# Editing a nanobody against a Bosea serine hydroxymethyltransferase

The target is serine hydroxymethyltransferase from an unclassified Bosea, possibly just one domain of it: MPDKQAIEIPVVRVASVEVSGDPTHDSLITFSTEADTDVVLRLPPTVVAELEALLARASLEQAKRLPKQ

The starting binder is a nanobody of 125 residues: EVQLLESGGGLVQPGGSLRLSCAASGRTFSIKRMGWFRQAPGKGREFVATIVWSGGTTYYGDSVKGRFTISRDNSKNTAYLQMNSLRAEDTAVYYCAATTEYPYYLDAADSYDYWGQGTQVTVSS

This is the structural model for those sequences.
């Protein structure tokens, strides 16, 4: 099988996060871009949980590198 | 304000098809989402489908996924619900709904501020 190609999409903000009242259903995250089109990601609940955990970890790692005053 | 008018309901046999329309008027430039809910006798309103007005991203309730298709025509300010493979349990009053804010819960009736009068769909042999 051919290797996957990555797509880089420059985003400028998180425009919305929309969820279902049923926690087993997908969530939608909309990112705005400077172009004429926005990006929508459809995330199953397990992916939402993984994203949350990875972002929290990344934030902790960055905090260790900030200068102390 | 936004006004919504449904059309296309009627009587159809099981396995049949219907297309509902929802025409929006008023401050239609403010609309973020349009959707469909339905209410069978003695039941609460059930989420059917919703679409992002500007981008066309769709979302479906479990009971209709694969059988119903929501779409829109921005030039006519109209949303459509194509209903295929209809079953007796699809019998209900179908309501068009709209919101001018992206809702936190996209499938909750309380997230939609504007409602049509409803159109009856009856699936019976």
């Amino acid at each position: 099988m051919p290797d996957k190609q990555a797509i880089e999409i420059p985003v400028v903000r998180v425009a919305s996060v929309e969820v279902s009242g049923d926690p087993t259903h997908d969530s939608l995250i909309t990112f705005s871009t400077e172009a004429d089109t926005d990006v929508v990601l459809r995330l199953p609940p397990t992916v939402v949980a993984e994203l949350e955990a990875l972002l929290a970890r990344a934030s902790l790692e960055q905090a260790k590198r900030l200068p102390k005053q | 304000e936004v006004q919504l008018l449904e059309s296309g309901g009627g009587l159809v046999q099981p396995g049949g098809s219907l297309r509902l329309s929802c025409a929006a008027s008023g401050r239609t430039f403010s609309i973020k989402r349009m959707g469909w809910f339905r209410q069978a006798p003695g039941k609460g309103r059930e989420f059917v489908a919703t679409i992002v007005w500007s981008g066309g991203t769709t979302y479906y309730g479990d009971s209709v996924k694969g059988r119903f298709t929501i779409s829109r025509d921005n030039s006519k300010n109209t949303a459509y619900l194509q209903m295929n493979s209809l079953r007796a349990e699809d019998t209900a009053v179908y309501y068009c709904a709209a919101t001018t804010e992206y809702p936190y819960y996209l499938d909750a009736a309380d997230s939609y501020d504007y409602w049509g009068q409803g159109t009856q769909v009856t699936v019976s042999s």

The site spans target strand residues Ala15 to Glu18, Leu28, Thr30, Val40 and Arg42, and loops carrying Val19 to Gly21, His25, Asp26, Asp36 and Asp38. Numbering is sequential along each chain, not an antibody scheme.

Every structure and outcome here is computed, not measured. Each round edits the template, the best design so far, and is judged against it.

## Round 1: Y59F and Y105G

Binder Tyr59, in CDR2, hydrogen-bonds to the target's Asp26 backbone and rests against Asp26 and Leu28. Tyr105, in CDR3, covers target Val19 to Gly21. Which way does predicted binding move?

Sharply downward, with no reliable pose. Losing a hydroxyl and a whole side chain together leaves the blame unassigned.

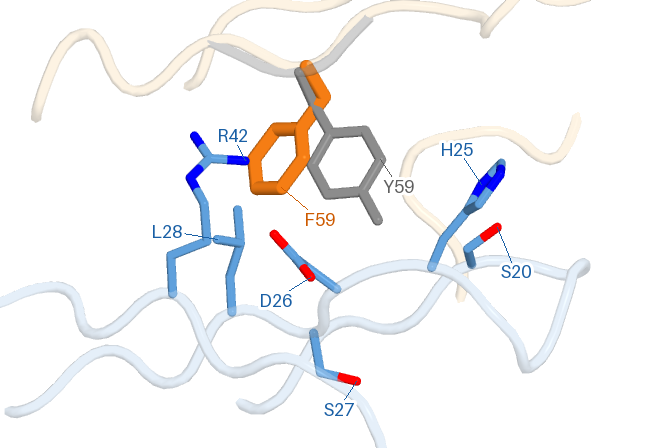
Y59F laid onto the template's pose near target Asp26 and Leu28, with the old side chain gray, the new orange and target residues blue. Only one of the repeated predictions is pictured each time, with dashes for its possible hydrogen bonds; a bond that most other predictions lack is treated as absent in the text.

## Round 2: S54R

Binder Ser54, in CDR2, has no lasting contact with the target. Is arginine predicted to be an improvement?

Yes, and S54R enters the template. Arg54 forms a salt bridge with target Asp36, so a long, positive side chain apparently reaches an acidic loop that serine cannot.

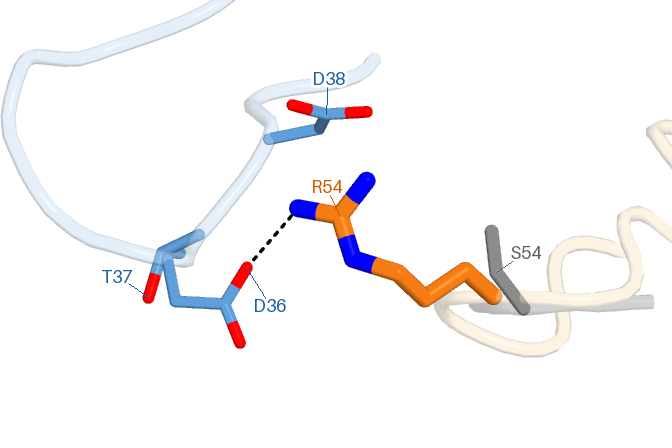
S54R with target Asp36, Thr37 and Asp38.

## Round 3: Y102N

Binder Tyr102, in CDR3, lies against target Ser16 and Glu18. How does the asparagine variant bind compared with the template?

More weakly, by prediction. Asn102 touches only Ser16, and new contacts elsewhere do not compensate. The broad ring probably covers this strand better.

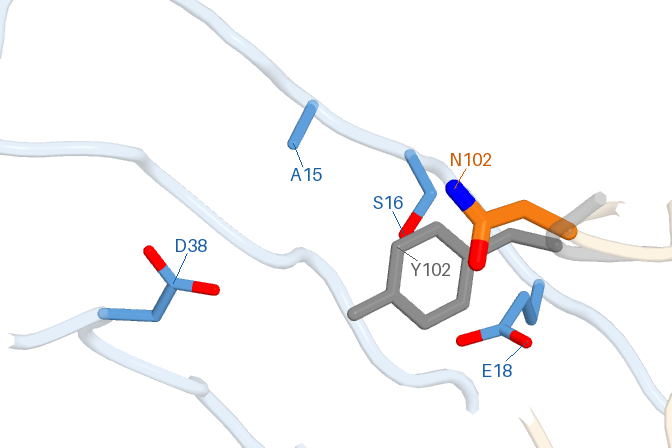
Y102N with target Ala15, Ser16, Glu18 and Asp38.

## Round 4: Y104T

Binder Tyr104, in CDR3, makes a backbone-to-backbone hydrogen bond with target Val19 and also leans on it. How does threonine change affinity?

It probably raises it, the prediction says, and Y104T is kept. Thr104 retains only the backbone bond. Threonine branches at its beta carbon and favors extended backbones, which may steady this strand-like pairing.

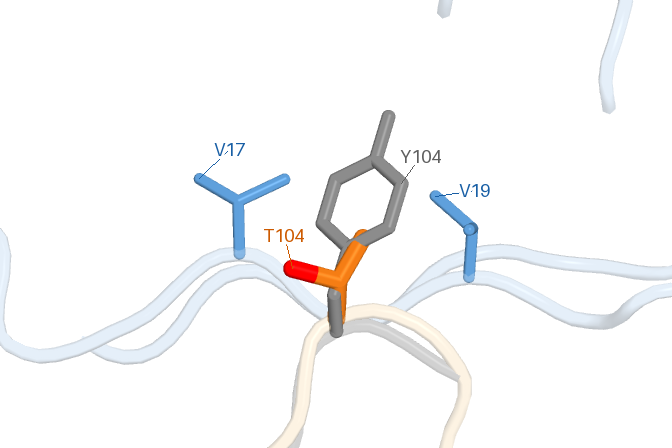
Y104T with target Val17 and Val19.

## Round 5: Y59F

Now binder Tyr59 alone changes, giving up the hydroxyl that can bond to target Asp26. In which direction does modelled binding go?

Steeply down. Phe59 touches Asp26, Leu28 and Arg42, but the hydrogen bond is gone. In this template, ring contact seems a poor substitute for that anchor.

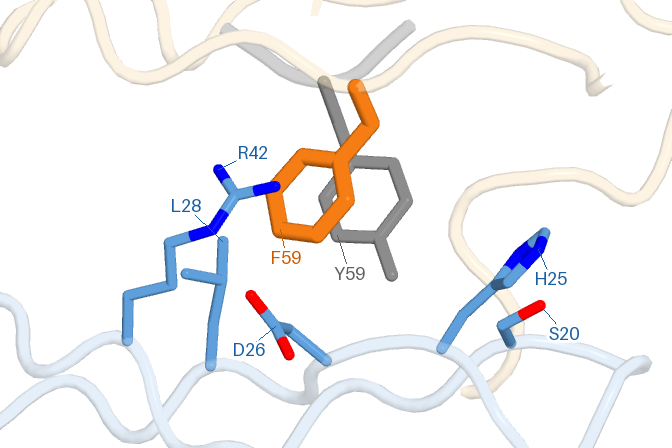
Y59F with target Asp26, Leu28 and Arg42.

## Round 6: V52R

Binder Val52, in CDR2, makes no consistent target contact. Would you expect arginine to improve on the template?

No, the two are predicted to be roughly equal, so Val52 stays. Arg52 hydrogen-bonds to target Ser16, forms a salt bridge with Glu18 and touches Thr30, while binder Tyr102 loses Glu18. The gains may be offset by that loss or by the cost of stripping water from a charge.

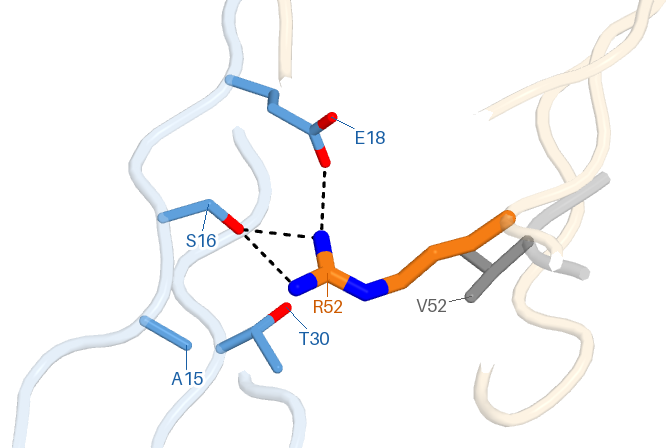
V52R with target Ser16, Glu18 and Thr30.

## Round 7: T104K

Binder Thr104 holds target Val19 through its backbone. How does a lysine variant compare?

It is expected to bind more weakly. The backbone bond survives, so the contacts offer no explanation. Lysine may simply support the extended shape less well.

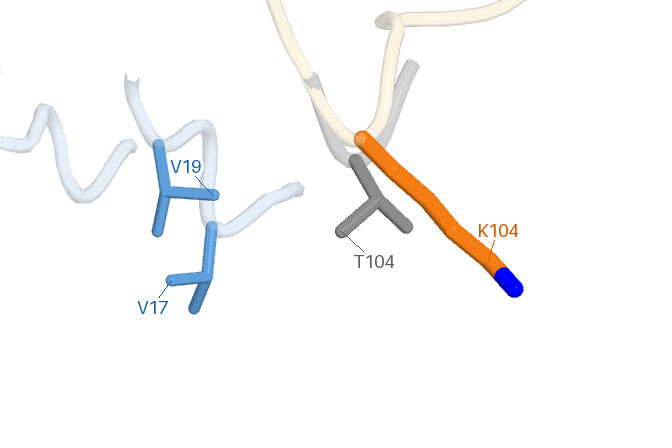
T104K with target Val17 and Val19.

## Round 8: T57S and D107N

Binder Thr57, in CDR2, grazes target Leu28, Val40 and Arg42. Asp107, in CDR3, hydrogen-bonds to target Ser20 and the Gly21 backbone. What do these conservative edits do to affinity?

They are predicted to lower it greatly, and no dependable pose emerges. Neutral asparagine may accept those bonds less well, but the pairing hides each edit's share.

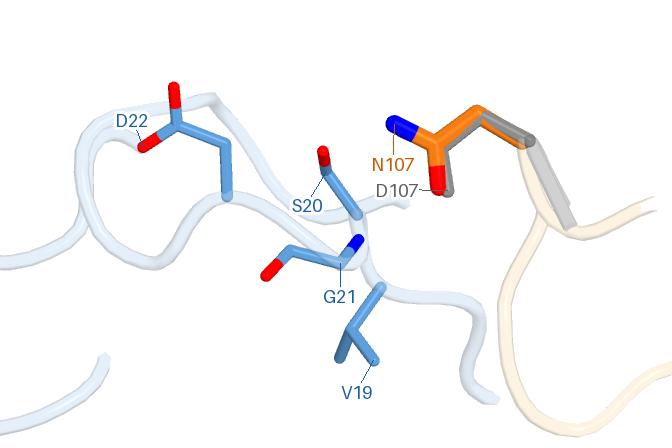
D107N laid onto the template's pose near target Ser20 and Gly21.

## Round 9: P103I and Y105F

Binder Pro103, in CDR3, brushes target Val17 and Glu18, while Tyr105 covers Val19 to Gly21. Does computed binding rise or fall?

It falls a long way, and the pose is uncertain. Proline's rigidity may help shape CDR3, though neither edit is tested alone.

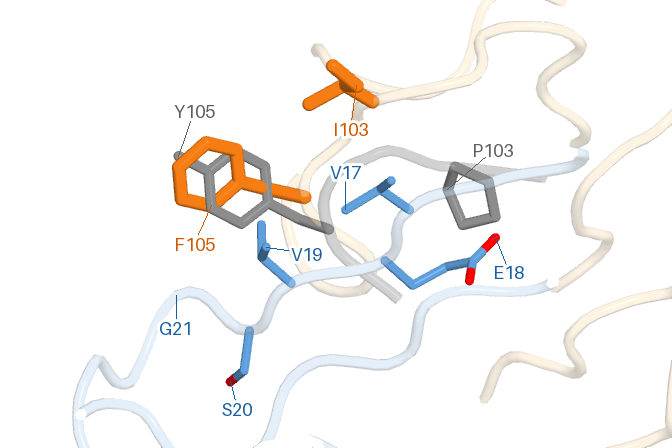
P103I and Y105F with target Val17 through Gly21.

## Round 10: L106I

Binder Leu106, in CDR3, sits against target Glu18 and Leu28 and pairs its backbone with Val19. Is its isomer a predicted improvement?

No, a step backward. Ile106 keeps Glu18 and the backbone bond but loses Leu28. Branching nearer the backbone probably fits this spot less well.

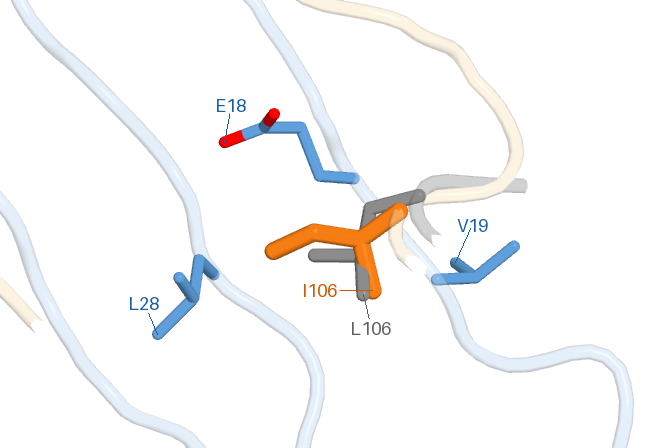
L106I with target Glu18, Val19 and Leu28.

## Round 11: P103D and L106I

Binder Leu106 again becomes isoleucine, and Pro103, lightly touching target Val17 and Glu18, becomes aspartate. How does this variant bind?

Far more weakly in the prediction, with no trustworthy pose. The drop exceeds that of L106I alone, implicating P103D, perhaps through lost rigidity or repulsion from Glu18.

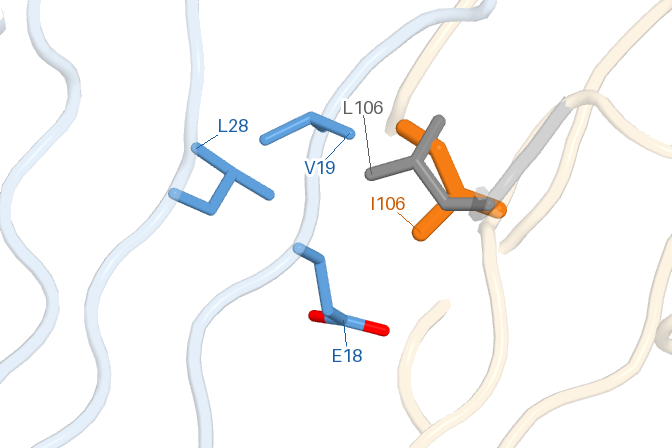
L106I laid onto the template's pose near target Glu18, Val19 and Leu28.

## Round 12: V52R and Y105I

Binder Val52 still lacks a steady partner, and Tyr105 lies across target Val19 to Gly21. How does editing both change affinity?

The prediction is that it probably rises, and both edits join the template. Arg52 hydrogen-bonds to target Ser16 and Thr30, while Ile105 only skims the loop. Binder Leu106 trades Leu28 for side-chain contact with Val19, and Tyr102 loses Glu18. Since V52R alone is neutral, the gain comes from Y105I or the combination, possibly by letting CDR3 settle differently.

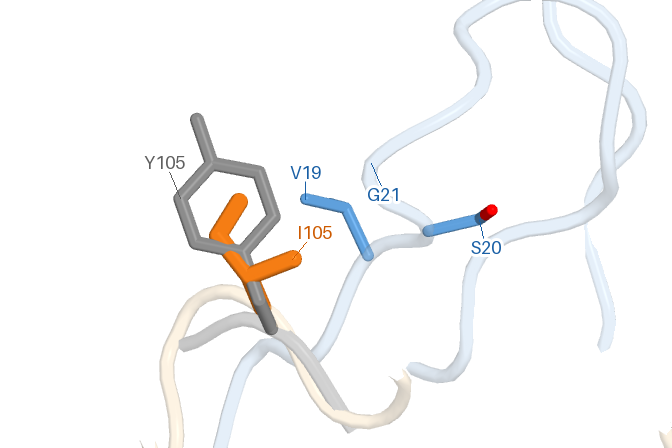
Y105I with target Val19, Ser20 and Gly21.

## Round 13: R33N

Binder Arg33, in CDR1, forms a salt bridge with target Glu18. Which way does asparagine send predicted binding?

Far downward. Asn33 scarcely reaches Glu18, and binder Arg52 loses its bond to Ser16. A short, neutral side chain apparently cannot replace a charge pair that may also position its neighbors.

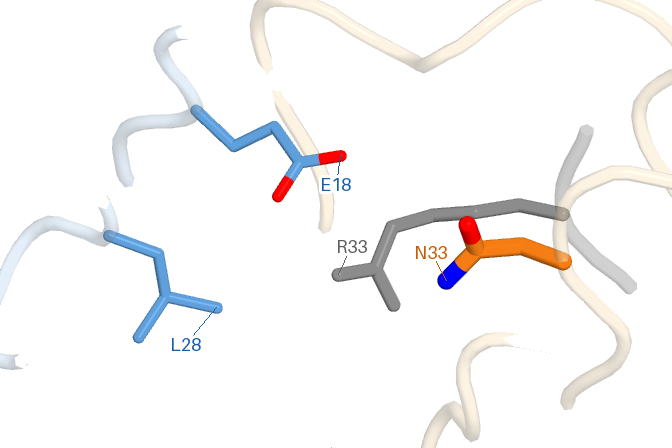
R33N with target Glu18 and Leu28.

## Round 14: Y102G

Binder Tyr102 now rests only on target Ser16. Is glycine predicted to do better?

No, it is a step back. Gly102 has no stable contact, and binder Arg52 exchanges its Ser16 bond for a salt bridge with Asp38. As with asparagine, the ring's coverage seems to be missed.

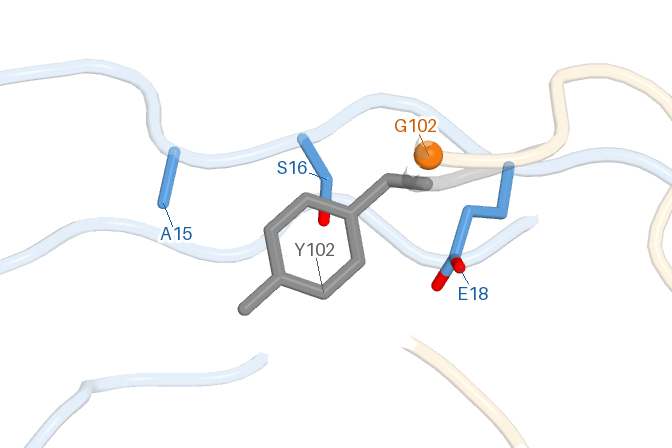
Y102G with target Ala15, Ser16 and Glu18.

## Round 15: Y59F

Binder Tyr59 still bonds to the target's Asp26 backbone and touches Leu28. How does the phenylalanine variant compare with the present template?

It is modelled to bind about as well, and Tyr59 stays. Phe59 shifts onto target Ser20 and His25, while binder Arg54 gains a bond to the Asp36 backbone. These may compensate, suggesting that the hydroxyl's value depends on the surrounding sequence.

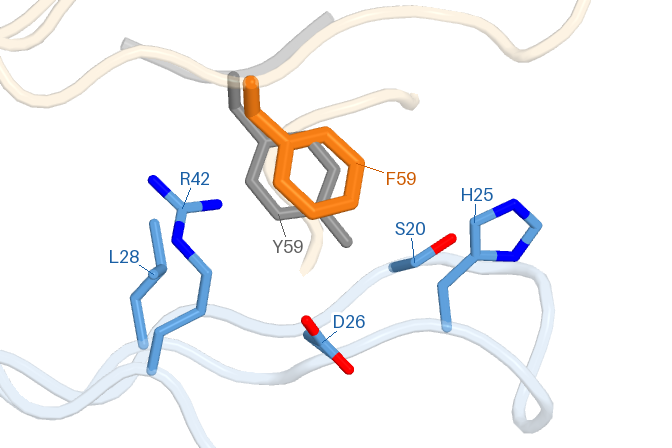
Y59F with target Ser20, His25, Asp26 and Leu28.

## Round 16: T57F and L106F

Binder Thr57 lightly contacts target Leu28, Val40 and Arg42, and Leu106 nestles against Glu18 and Val19. What do two aromatic rings do to affinity?

They lower it greatly, by prediction. Phe106 adds contact with Ser20 and Phe57 just grazes Arg42, but binder Thr58 loses its backbone bond to Arg42 and Arg52 its bond to Ser16. Bulk may displace CDR2, though either ring could be responsible.

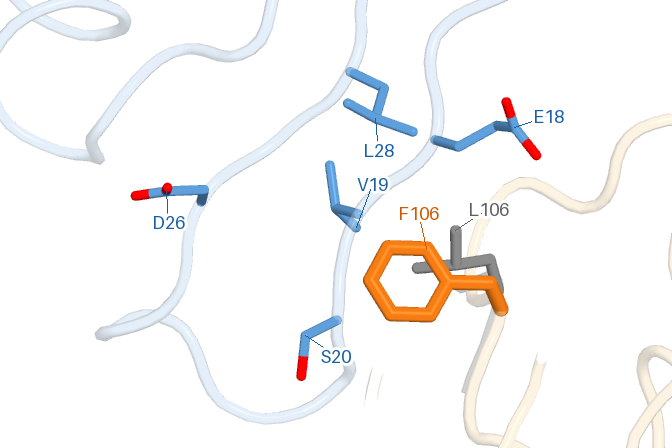
L106F with target Glu18, Val19, Ser20 and Leu28.

## Round 17: L106P

Binder Leu106 meets target Glu18 and Val19 with its side chain and bonds to Val19 through its backbone. Where does proline take predicted binding?

Sharply down, leaving no credible pose. Proline has no backbone NH and bends the chain, so it probably disrupts the pairing as well as removing leucine's fit.

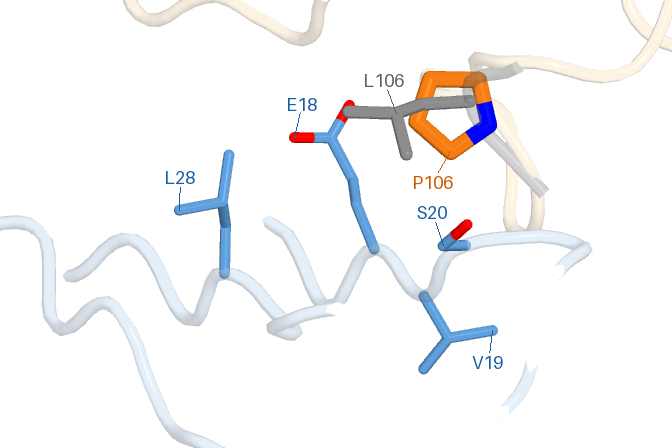
L106P with target Glu18, Val19, Ser20 and Leu28.

## The overall best design

The round 12 design carries V52R, S54R, Y104T and Y105I: EVQLLESGGGLVQPGGSLRLSCAASGRTFSIKRMGWFRQAPGKGREFVATIRWRGGTTYYGDSVKGRFTISRDNSKNTAYLQMNSLRAEDTAVYYCAATTEYPTILDAADSYDYWGQGTQVTVSS

It is predicted to bind far better than the start, with moderate confidence in the interface. In this model, binder Arg54 pairs with target Asp38 rather than Asp36.

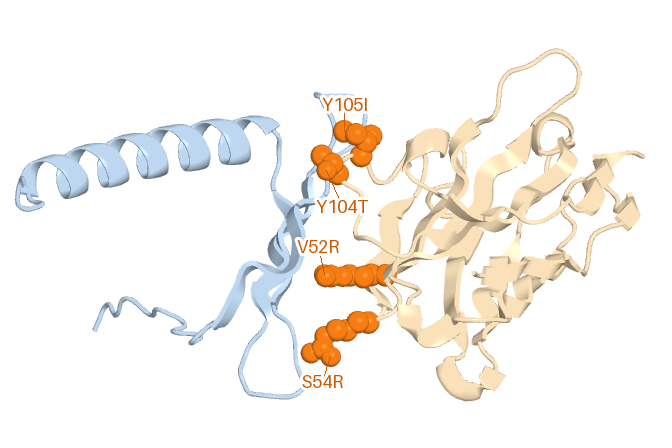
The final complex, with the target pale blue, the binder pale orange and side chains that differ from the start as orange spheres.

## What this target wants

The predictions favor a CDR3 that pairs with the target's Val19 backbone through binder positions 104 and 106, with compact threonine at 104 and leucine at 106. They prefer an aromatic ring at 102 over target Ser16, and the best design keeps Asp107 bonded to Ser20 and Gly21.

They also favor positive charge facing the target's acids: binder Arg33 at Glu18, and Arg54 at the Asp36 to Asp38 loop. Binder Arg52, reaching Ser16 and Thr30, shows a gain only alongside Ile105. Binder Thr58 and Asp62 add hydrogen bonds to target Arg42 and His25, and tyrosine is the safer choice at 59, facing Asp26 and Leu28.

The predictions disfavor removing the charge at binder position 33, shrinking 102, lysine at 104, and isoleucine or proline at 106. Edits to Thr57, Pro103 and Asp107 fare badly too, but are tried only in pairs, so those warnings are less certain.